The target is a VOC domain-containing protein. Its binding site spans a helix and the loop that follows, with nonpolar side chains set among charged ones.

The target sequence is MSCRISEIVVDARDPERLARFWSDVLGFVELSREDGAIEIGPASGFGGPQPTLLFIPVAEPTPGKLRLHFDVNPTDGDQERELTRLLELGARPTDVGQADSASWHVLADPEGNEFCLLRRRLDQL

The starting nanobody, numbered sequentially along its chain, is EVQLVESGGGLVQAGGSLRLFCAASGFILGEIFTAWLRQAPGKRREWVALIFKSGKAFYADSVKDRFTISRDNAKNTVSLQMNSLKPEDTAIYFCARFTDDGSGLWGQGTQVTVSS

A model of the two together, with the target as the first chain:
């Protein structure tokens, strides 16, 4: 017997901006909205194969390096095409000292949260 | 007024070299990251190279070891040295910076044509 990760909660200064960005990145849609918090997920909703995201309004999110970050993978093209798309969505390349030969790109979302774009293409769920 | 202007494009034979320039007015390139992208006819736009505020650079796999991005802070320019050019490098090349909403400041682009 075990648990599942059903949802990931993210403190956000601007939940609407983060929800829009991550919906475009992941192909998610808004599932609910309450008291400034915004939940996004696959169109099939909560409890499916992918966890949902909940952005909760916080005036001063904790600064500094994240202890957790997302790794995302391309599902429709290669990593180069996906990086172009993410840049146009507002992702910002971030220099955290990674090697020039690294196969991943370190990026930040509109609020500076680090995430990585990996090279390997995965099937879309 | 804030502008990016690309230059240095042209016709070159395969195996040749070109150097592209991106000049900024109205802002300082060294305080943001700058990217080169390209778009061939009938294809999606693709990134080519990035230069960070620190001067560190990343390249698309298709151009790695052939292209070099660099910045001249005194001239407020970014350049792209393109060596060992191939016909598949034929495209309009843009320099760009991006805002948080994905809209960015783009130049009009400069045509690079590599003949076989």
């Amino acid at each position: 017997m075990s648990c599942r990760i059903s949802e990931i909660v993210v403190d956000a200064r601007d939940p609407e901006r983060l929800a829009r960005f991550w919906s475009d990145v992941l192909g998610f849609v808004e599932l609910s909205r309450e008291d400034g918090a915004i939940e996004i997920g696959p169109a099939s909703g909560f409890g499916g194969p992918q966890p949902t995201l909940l952005f909760i309004p916080v005036a001063e999110p904790t600064p500094g390096k994240l202890r957790l970050h997302f790794d995302v993978n391309p599902t429709d093209g290669d990593q180069e095409r996906e990086l172009t798309r993410l840049l146009e969505l507002g992702a910002r390349p971030t220099d955290v000292g990674q090697a020039d030969s690294a196969s991943w790109h370190v990026l930040a979302d509109p609020e500076g949260n680090e995430f990585c774009l990996l090279r390997r293409r995965l099937d879309q769920l | 007024e804030v502008q990016l202007v690309e230059s240095g494009g042209g016709l070159v034979q395969a195996g040749g070299s070109l150097r592209l320039f991106c000049a900024a007015s109205g802002f300082i390139l060294g305080e943001i990251f700058t990217a080169w992208l390209r778009q061939a006819p009938g294809k999606r736009r693709e990134w080519v190279a990035l230069i960070f505020k620190s001067g560190k650079a990343f390249y698309a796999d298709s151009v790695k070891d052939r292209f070099t991005i660099s910045r001249d802070n005194a001239k407020n320019t970014v350049s792209l040295q393109m060596n060992s050019l191939k016909p598949e490098d034929t495209a309009i090349y843009f320099c760009a910076r991006f805002t948080d909403d994905g809209s960015g400041l783009w130049g009009q682009g400069t045509q690079v044509t590599v003949s076989s």

All structures here are modelled, so every effect on binding is a prediction rather than a measurement. Each design mutates the parent, the best nanobody so far, and the residues named as contact partners belong to the target.

The first design combines F33→L, L50→R and S54→N. Binder F33 rests on target L87, R92 and P93, L50 meets P93, and S54 hydrogen-bonds to D95. With these mutations, the predicted complex is far weaker. No reliable pose emerges, though arginine may be poorly accommodated beside nonpolar P93.

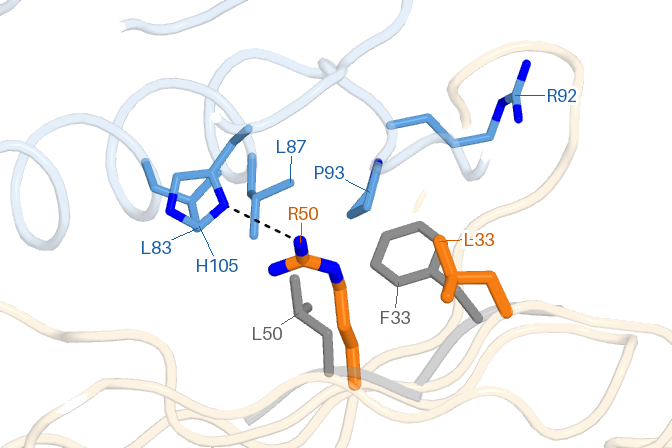
L50→R and F33→L near target L87, R92 and P93, with old side chains gray, new ones orange and target residues blue. Dashes in these pictures mark polar contacts in a single prediction; the discussion ignores those that don't recur across predictions.

Next come F52→Y, S54→Y and T99→N. Binder F52 lies along P93, T94 and D95, S54 bonds to D95, and T99 grazes G90. The prediction is a worse binder. Its placement is uncertain, so contacts cannot explain the loss.

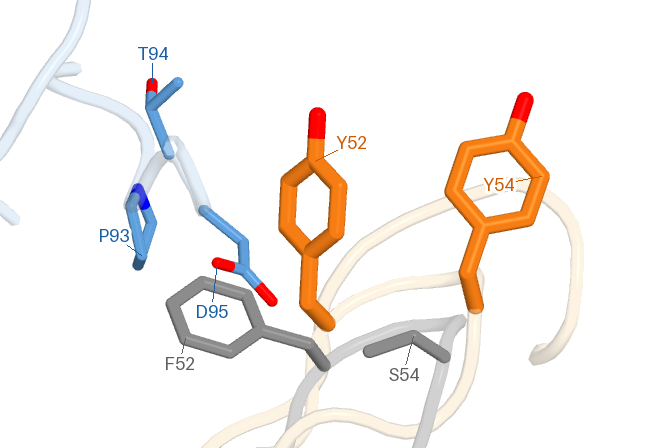
F52→Y and S54→Y beside target P93, T94 and D95.

F52→L replaces that same ring, while S103→T alters a residue without steady contact. This variant enhances predicted affinity and becomes the parent. Leucine keeps the ring's partners, and binder K56 now packs against D95, suggesting that a smaller side chain lets its neighbours settle.

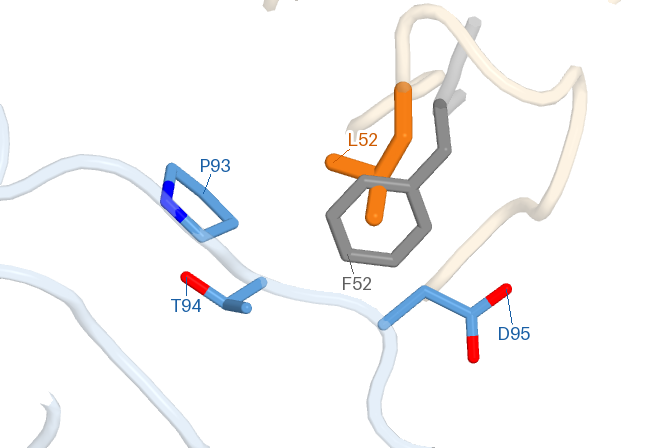
F52→L beside target P93, T94 and D95.

F33→I and S54→Y change the ring on L87, R92 and P93 and a serine now just brushing D95. This form is predicted to perform worse than the parent. Isoleucine retains only P93, tyrosine finds no steady partner, and binder K56 loses its packing on D95. Reduced coverage may be responsible.

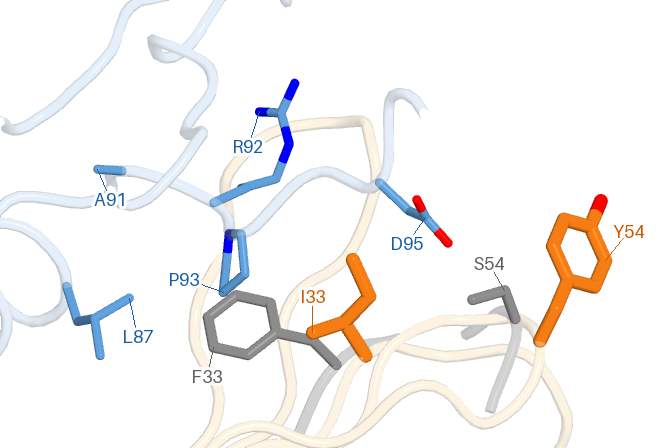
F33→I and S54→Y near target L87, R92, P93 and D95.

L50→M, D100→W and G102→F follow. Binder L50 touches P93, binder D100 forms salt bridges with R17 and R92, and G102 skims E88, L89 and G90. The modelled mutant looks like a step backward. Methionine keeps P93, tryptophan meets R17 and P110, and phenylalanine reaches L89, but this packing apparently cannot repay the lost charge pairing.

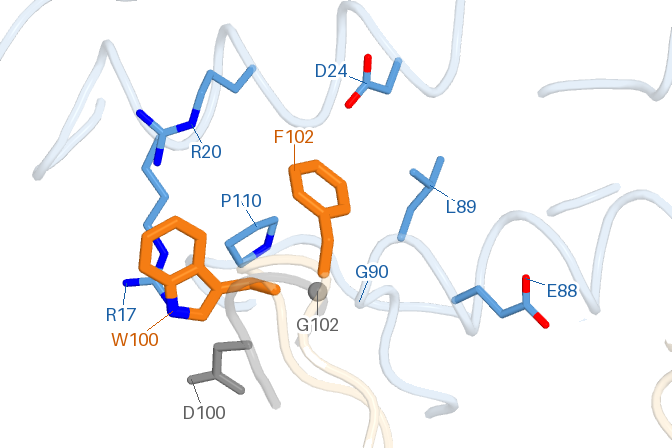
D100→W and G102→F near target R17, L89 and P110.

F33→M and S54→D again replace the ring over L87, R92 and P93 and the serine near D95. When both are introduced, the computed complex is far weaker. There is no dependable pose, but repulsion between the new aspartate and target D95 is plausible.

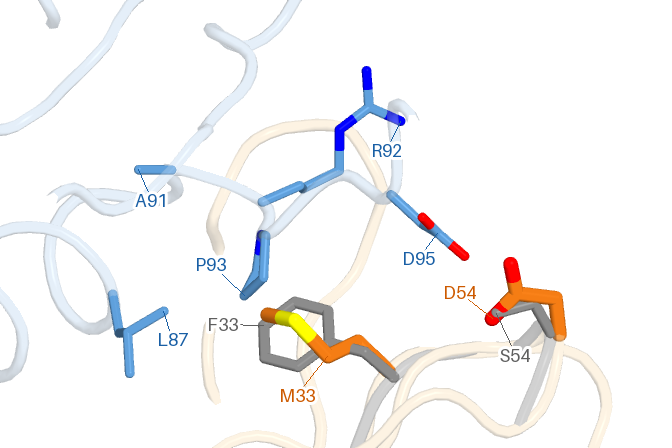
F33→M and S54→D laid onto the parent's pose, near target L87, R92, P93 and D95.

I28→L and G30→S alter residues lacking steady contacts, while F33→P removes the ring from L87, R92 and P93. The result is a better predicted binder, and all three mutations are carried forward. Proline keeps R92 and P93, while binder S54, F58 and D61 gain packing on D95, H105 and E80, respectively. A subtly reshaped CDR1 loop may improve the fit elsewhere.

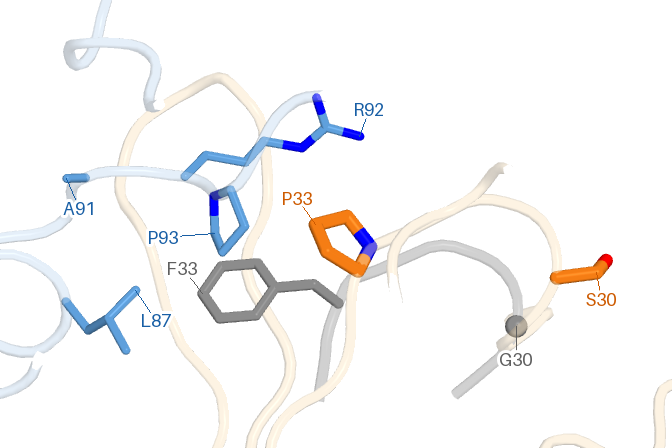
F33→P and G30→S, with target L87, R92 and P93.

P33→A trims the proline on R92 and P93, accompanied by L29→F and K53→T at positions without lasting contact. The variant is about neutral for predicted affinity, so the parent stays. Alanine holds only P93, suggesting that bulk at position 33 is dispensable in this setting.

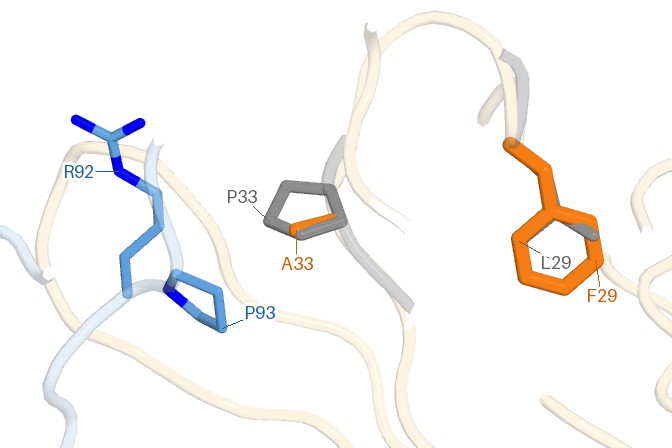
P33→A and L29→F, with target R92 and P93.

The next design carries F58→Y, D100→A and T103→E. Binder F58 lies against target D100 and H105, the binder's own D100 pairs with R92, and T103 grazes R17. This form is expected to bind less well than the parent. Tyrosine keeps only H105, alanine makes a backbone hydrogen bond to R17, and glutamate has no steady partner. The missing salt bridge is a likely contributor.

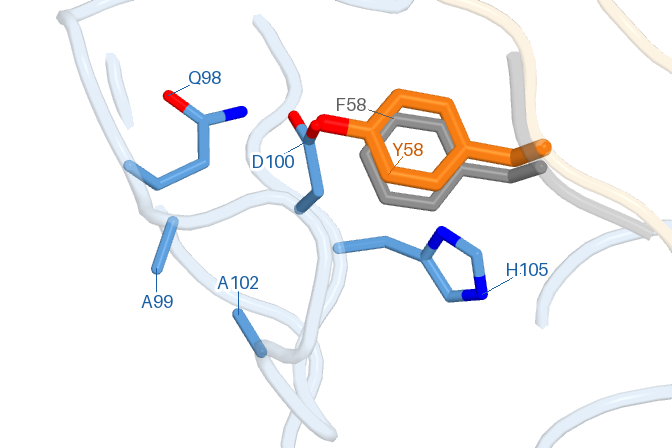
F58→Y near target D100 and H105.

L50→I, L52→P and F58→S all fall in CDR2. Both leucines touch P93, L52 also meets D95, and F58 covers target D100 and H105. In the prediction, this mutant is a setback. Isoleucine keeps P93, but proline retains only D95 and serine disengages. Binder W47 also loses its bond to the E80 backbone, and K56 its salt bridge to D95, so thinner packing may loosen the whole face.

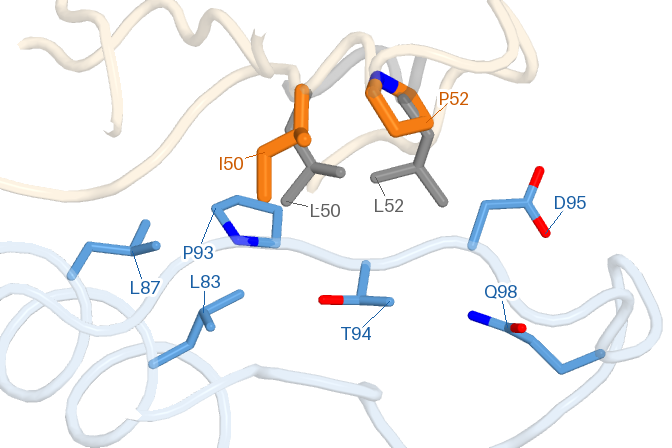
L52→P and L50→I near target L87, P93 and D95.

P33→F, T99→S and T103→D replace the proline on R92 and P93 and threonines lightly touching R92 and R17, respectively. With them, the modelled complex is weaker. Phenylalanine regains L87, serine skims G90, and aspartate makes no steady contact. Binder S54 loses its hold on D95, and F58 on H105, which may outweigh new salt bridges elsewhere.

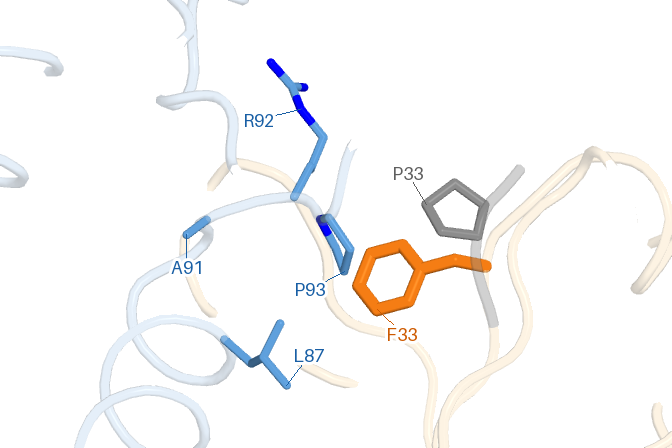
P33→F beside target L87, R92 and P93.

Another design makes P33→F at the same R92 and P93 contact, now with L29→D and G104→P, where neither old residue has a steady partner. This is predicted to be a better binder and becomes the parent. The pose shifts: F33 sits on L87 and P93, binder I32 reaches R92, and binder D100 adds a backbone hydrogen bond to R17, although some contacts with D95 lapse. Binder D29 and P104 make no steady contact and may act through loop shape. The worth of F33 appears to depend on its accompanying mutations.

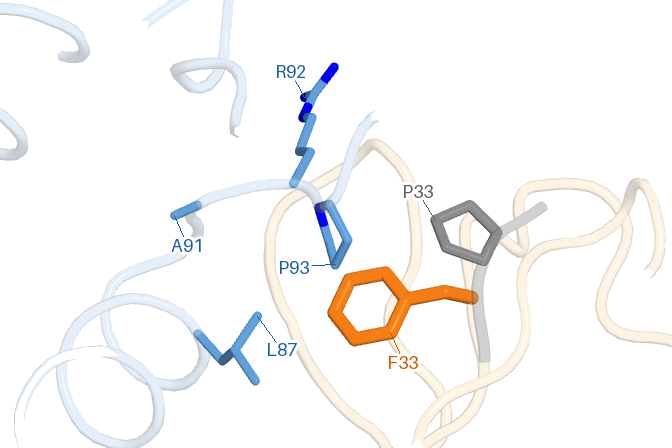
P33→F with target L87, A91, R92 and P93.

F98→V, D101→Q and G102→W alter light CDR3 contacts, the first with L87 and the others with R17. The variant sharply reduces predicted affinity. Valine and glutamine lack steady partners, while tryptophan spreads across a patch including R17, R92 and P110. Its bulk may strain the loop, or the replaced residues may have supported it; the contacts alone do not explain the loss.

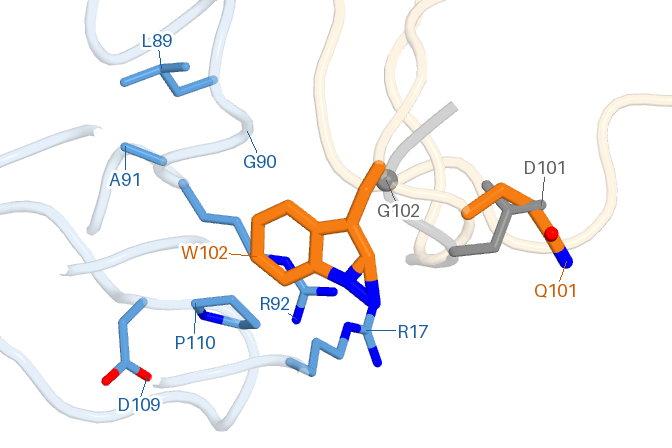
G102→W and D101→Q near target R17, R92 and P110.

I32→Y, F33→W and T103→D change the isoleucine on R92, the ring on L87 and P93, and a threonine now without steady contact. This form is computed to perform far worse than the parent. The pose moves, tyrosine leaves R92, and tryptophan takes R92 and P93 without L87. Aspartate pairs with R17, but binder D100 loses its backbone bond there. The larger rings may fit this surface poorly.

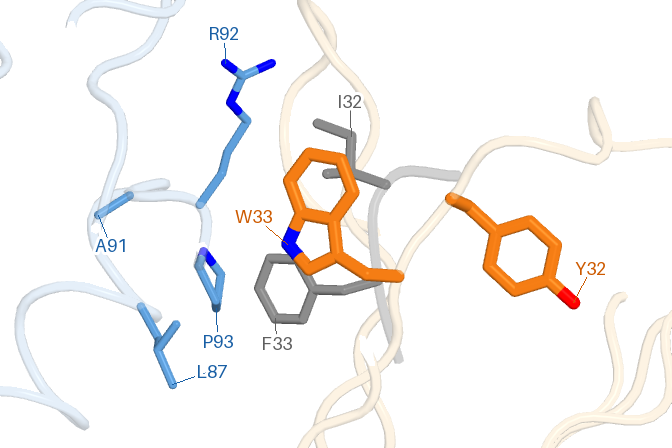
F33→W and I32→Y near target L87, R92 and P93.

K56→R, D100→E and G102→H come together. Binder K56 packs against D95 and pairs with target D100. Binder D100 pairs with R92 and bonds through its backbone to R17 and R92, while G102 brushes R17. The prediction looks like a wash. Arginine adds a salt bridge to D95 and a bond to the Q98 backbone, and histidine bonds to R17, G90 and R92, but glutamate loses R92. Gains and losses may cancel, and the parent stays.

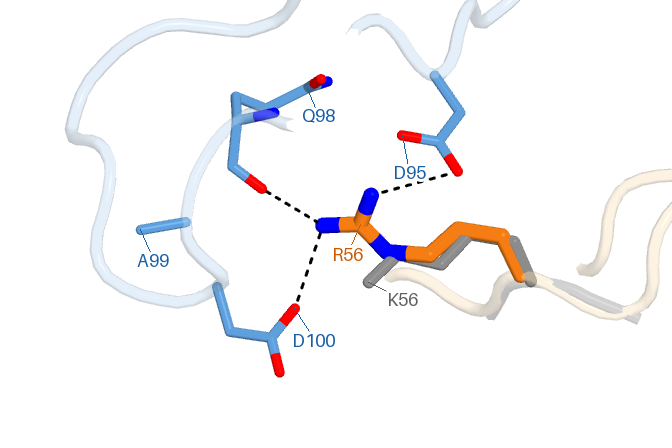
K56→R beside target D95, Q98 and D100.

K56→R is then paired with D101→L, replacing the lysine on target D95 and D100 and an aspartate grazing R17. The predicted complex is essentially no different, and neither mutation is kept. Arginine makes the same extra bonds, and leucine still only grazes R17. Such polar contacts may earn little because they replace interactions with water.

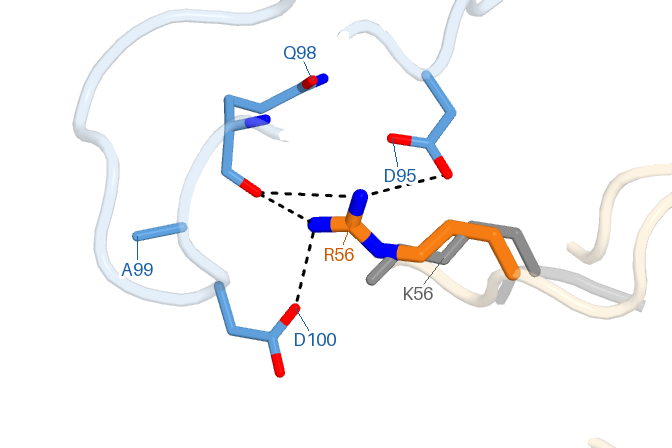
K56→R with target D95, Q98, A99 and D100.

D29→L, K53→S and A57→T all change residues without steady target contact. The prediction is a far worse binder. The replacements also lack partners, but binder I32 loses R92, F33 picks it up, and L52 gains T94 and D95. These exchanges do not readily explain so large a loss; altered loop conformation is one possibility.

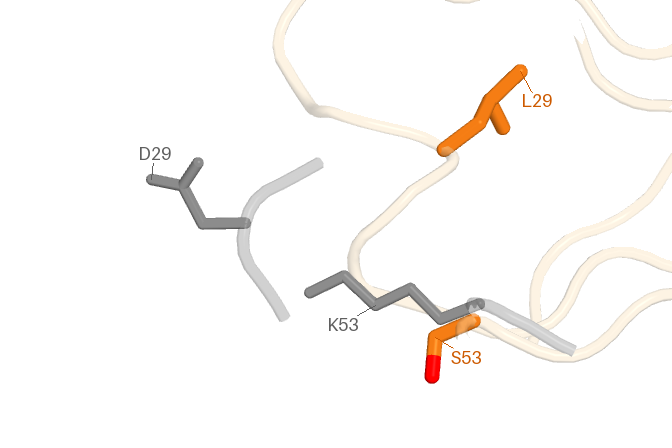
D29→L and K53→S, with the parent laid onto the new pose and no target residue close enough to draw.

The best design overall carries I28→L, L29→D, G30→S, F52→L, S103→T and G104→P, with position 33 back at phenylalanine. It has a confidently modelled interface and is predicted to bind far better than the start.

Its sequence is EVQLVESGGGLVQAGGSLRLFCAASGFLDSEIFTAWLRQAPGKRREWVALILKSGKAFYADSVKDRFTISRDNAKNTVSLQMNSLKPEDTAIYFCARFTDDGTPLWGQGTQVTVSS

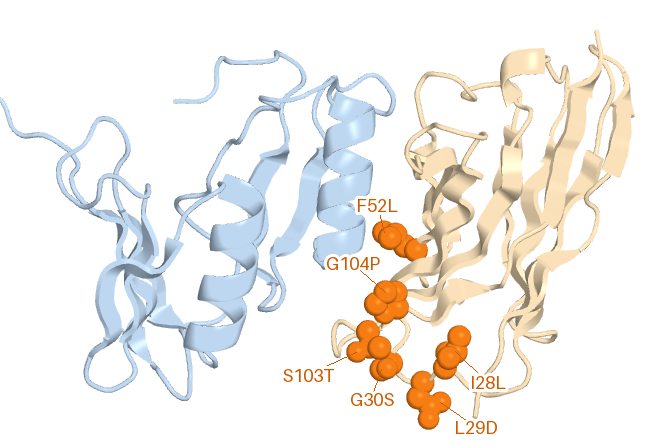
The final complex, with the target pale blue, the binder pale orange and side chains differing from the start as orange spheres.

The predictions favor a nonpolar centre of moderate bulk: binder F33 and L50 over target L87 and P93, L52 on P93, and I32 against R92. Proline or alanine can also serve at 33 in a suitable loop. Complementary charges flank this centre, with binder D100 facing R92 and lysine or arginine at 56 facing target D95 and D100. The framework, never varied, contributes W47 against E80, L83, T84 and H105, and salt bridges from R45 to E88 and D61 to R119.

Designs are predicted to fare worse when they put a charge at 50, enlarge both 32 and 33, strip CDR2 packing, replace serine at 54 or remove the acid at binder position 100. Because mutations come in groups, these preferences remain inferences. Extra contacts alone are a poor guide, and the predictions favor preserving loop residues such as binder D29 and P104 along with the interface they may help to shape.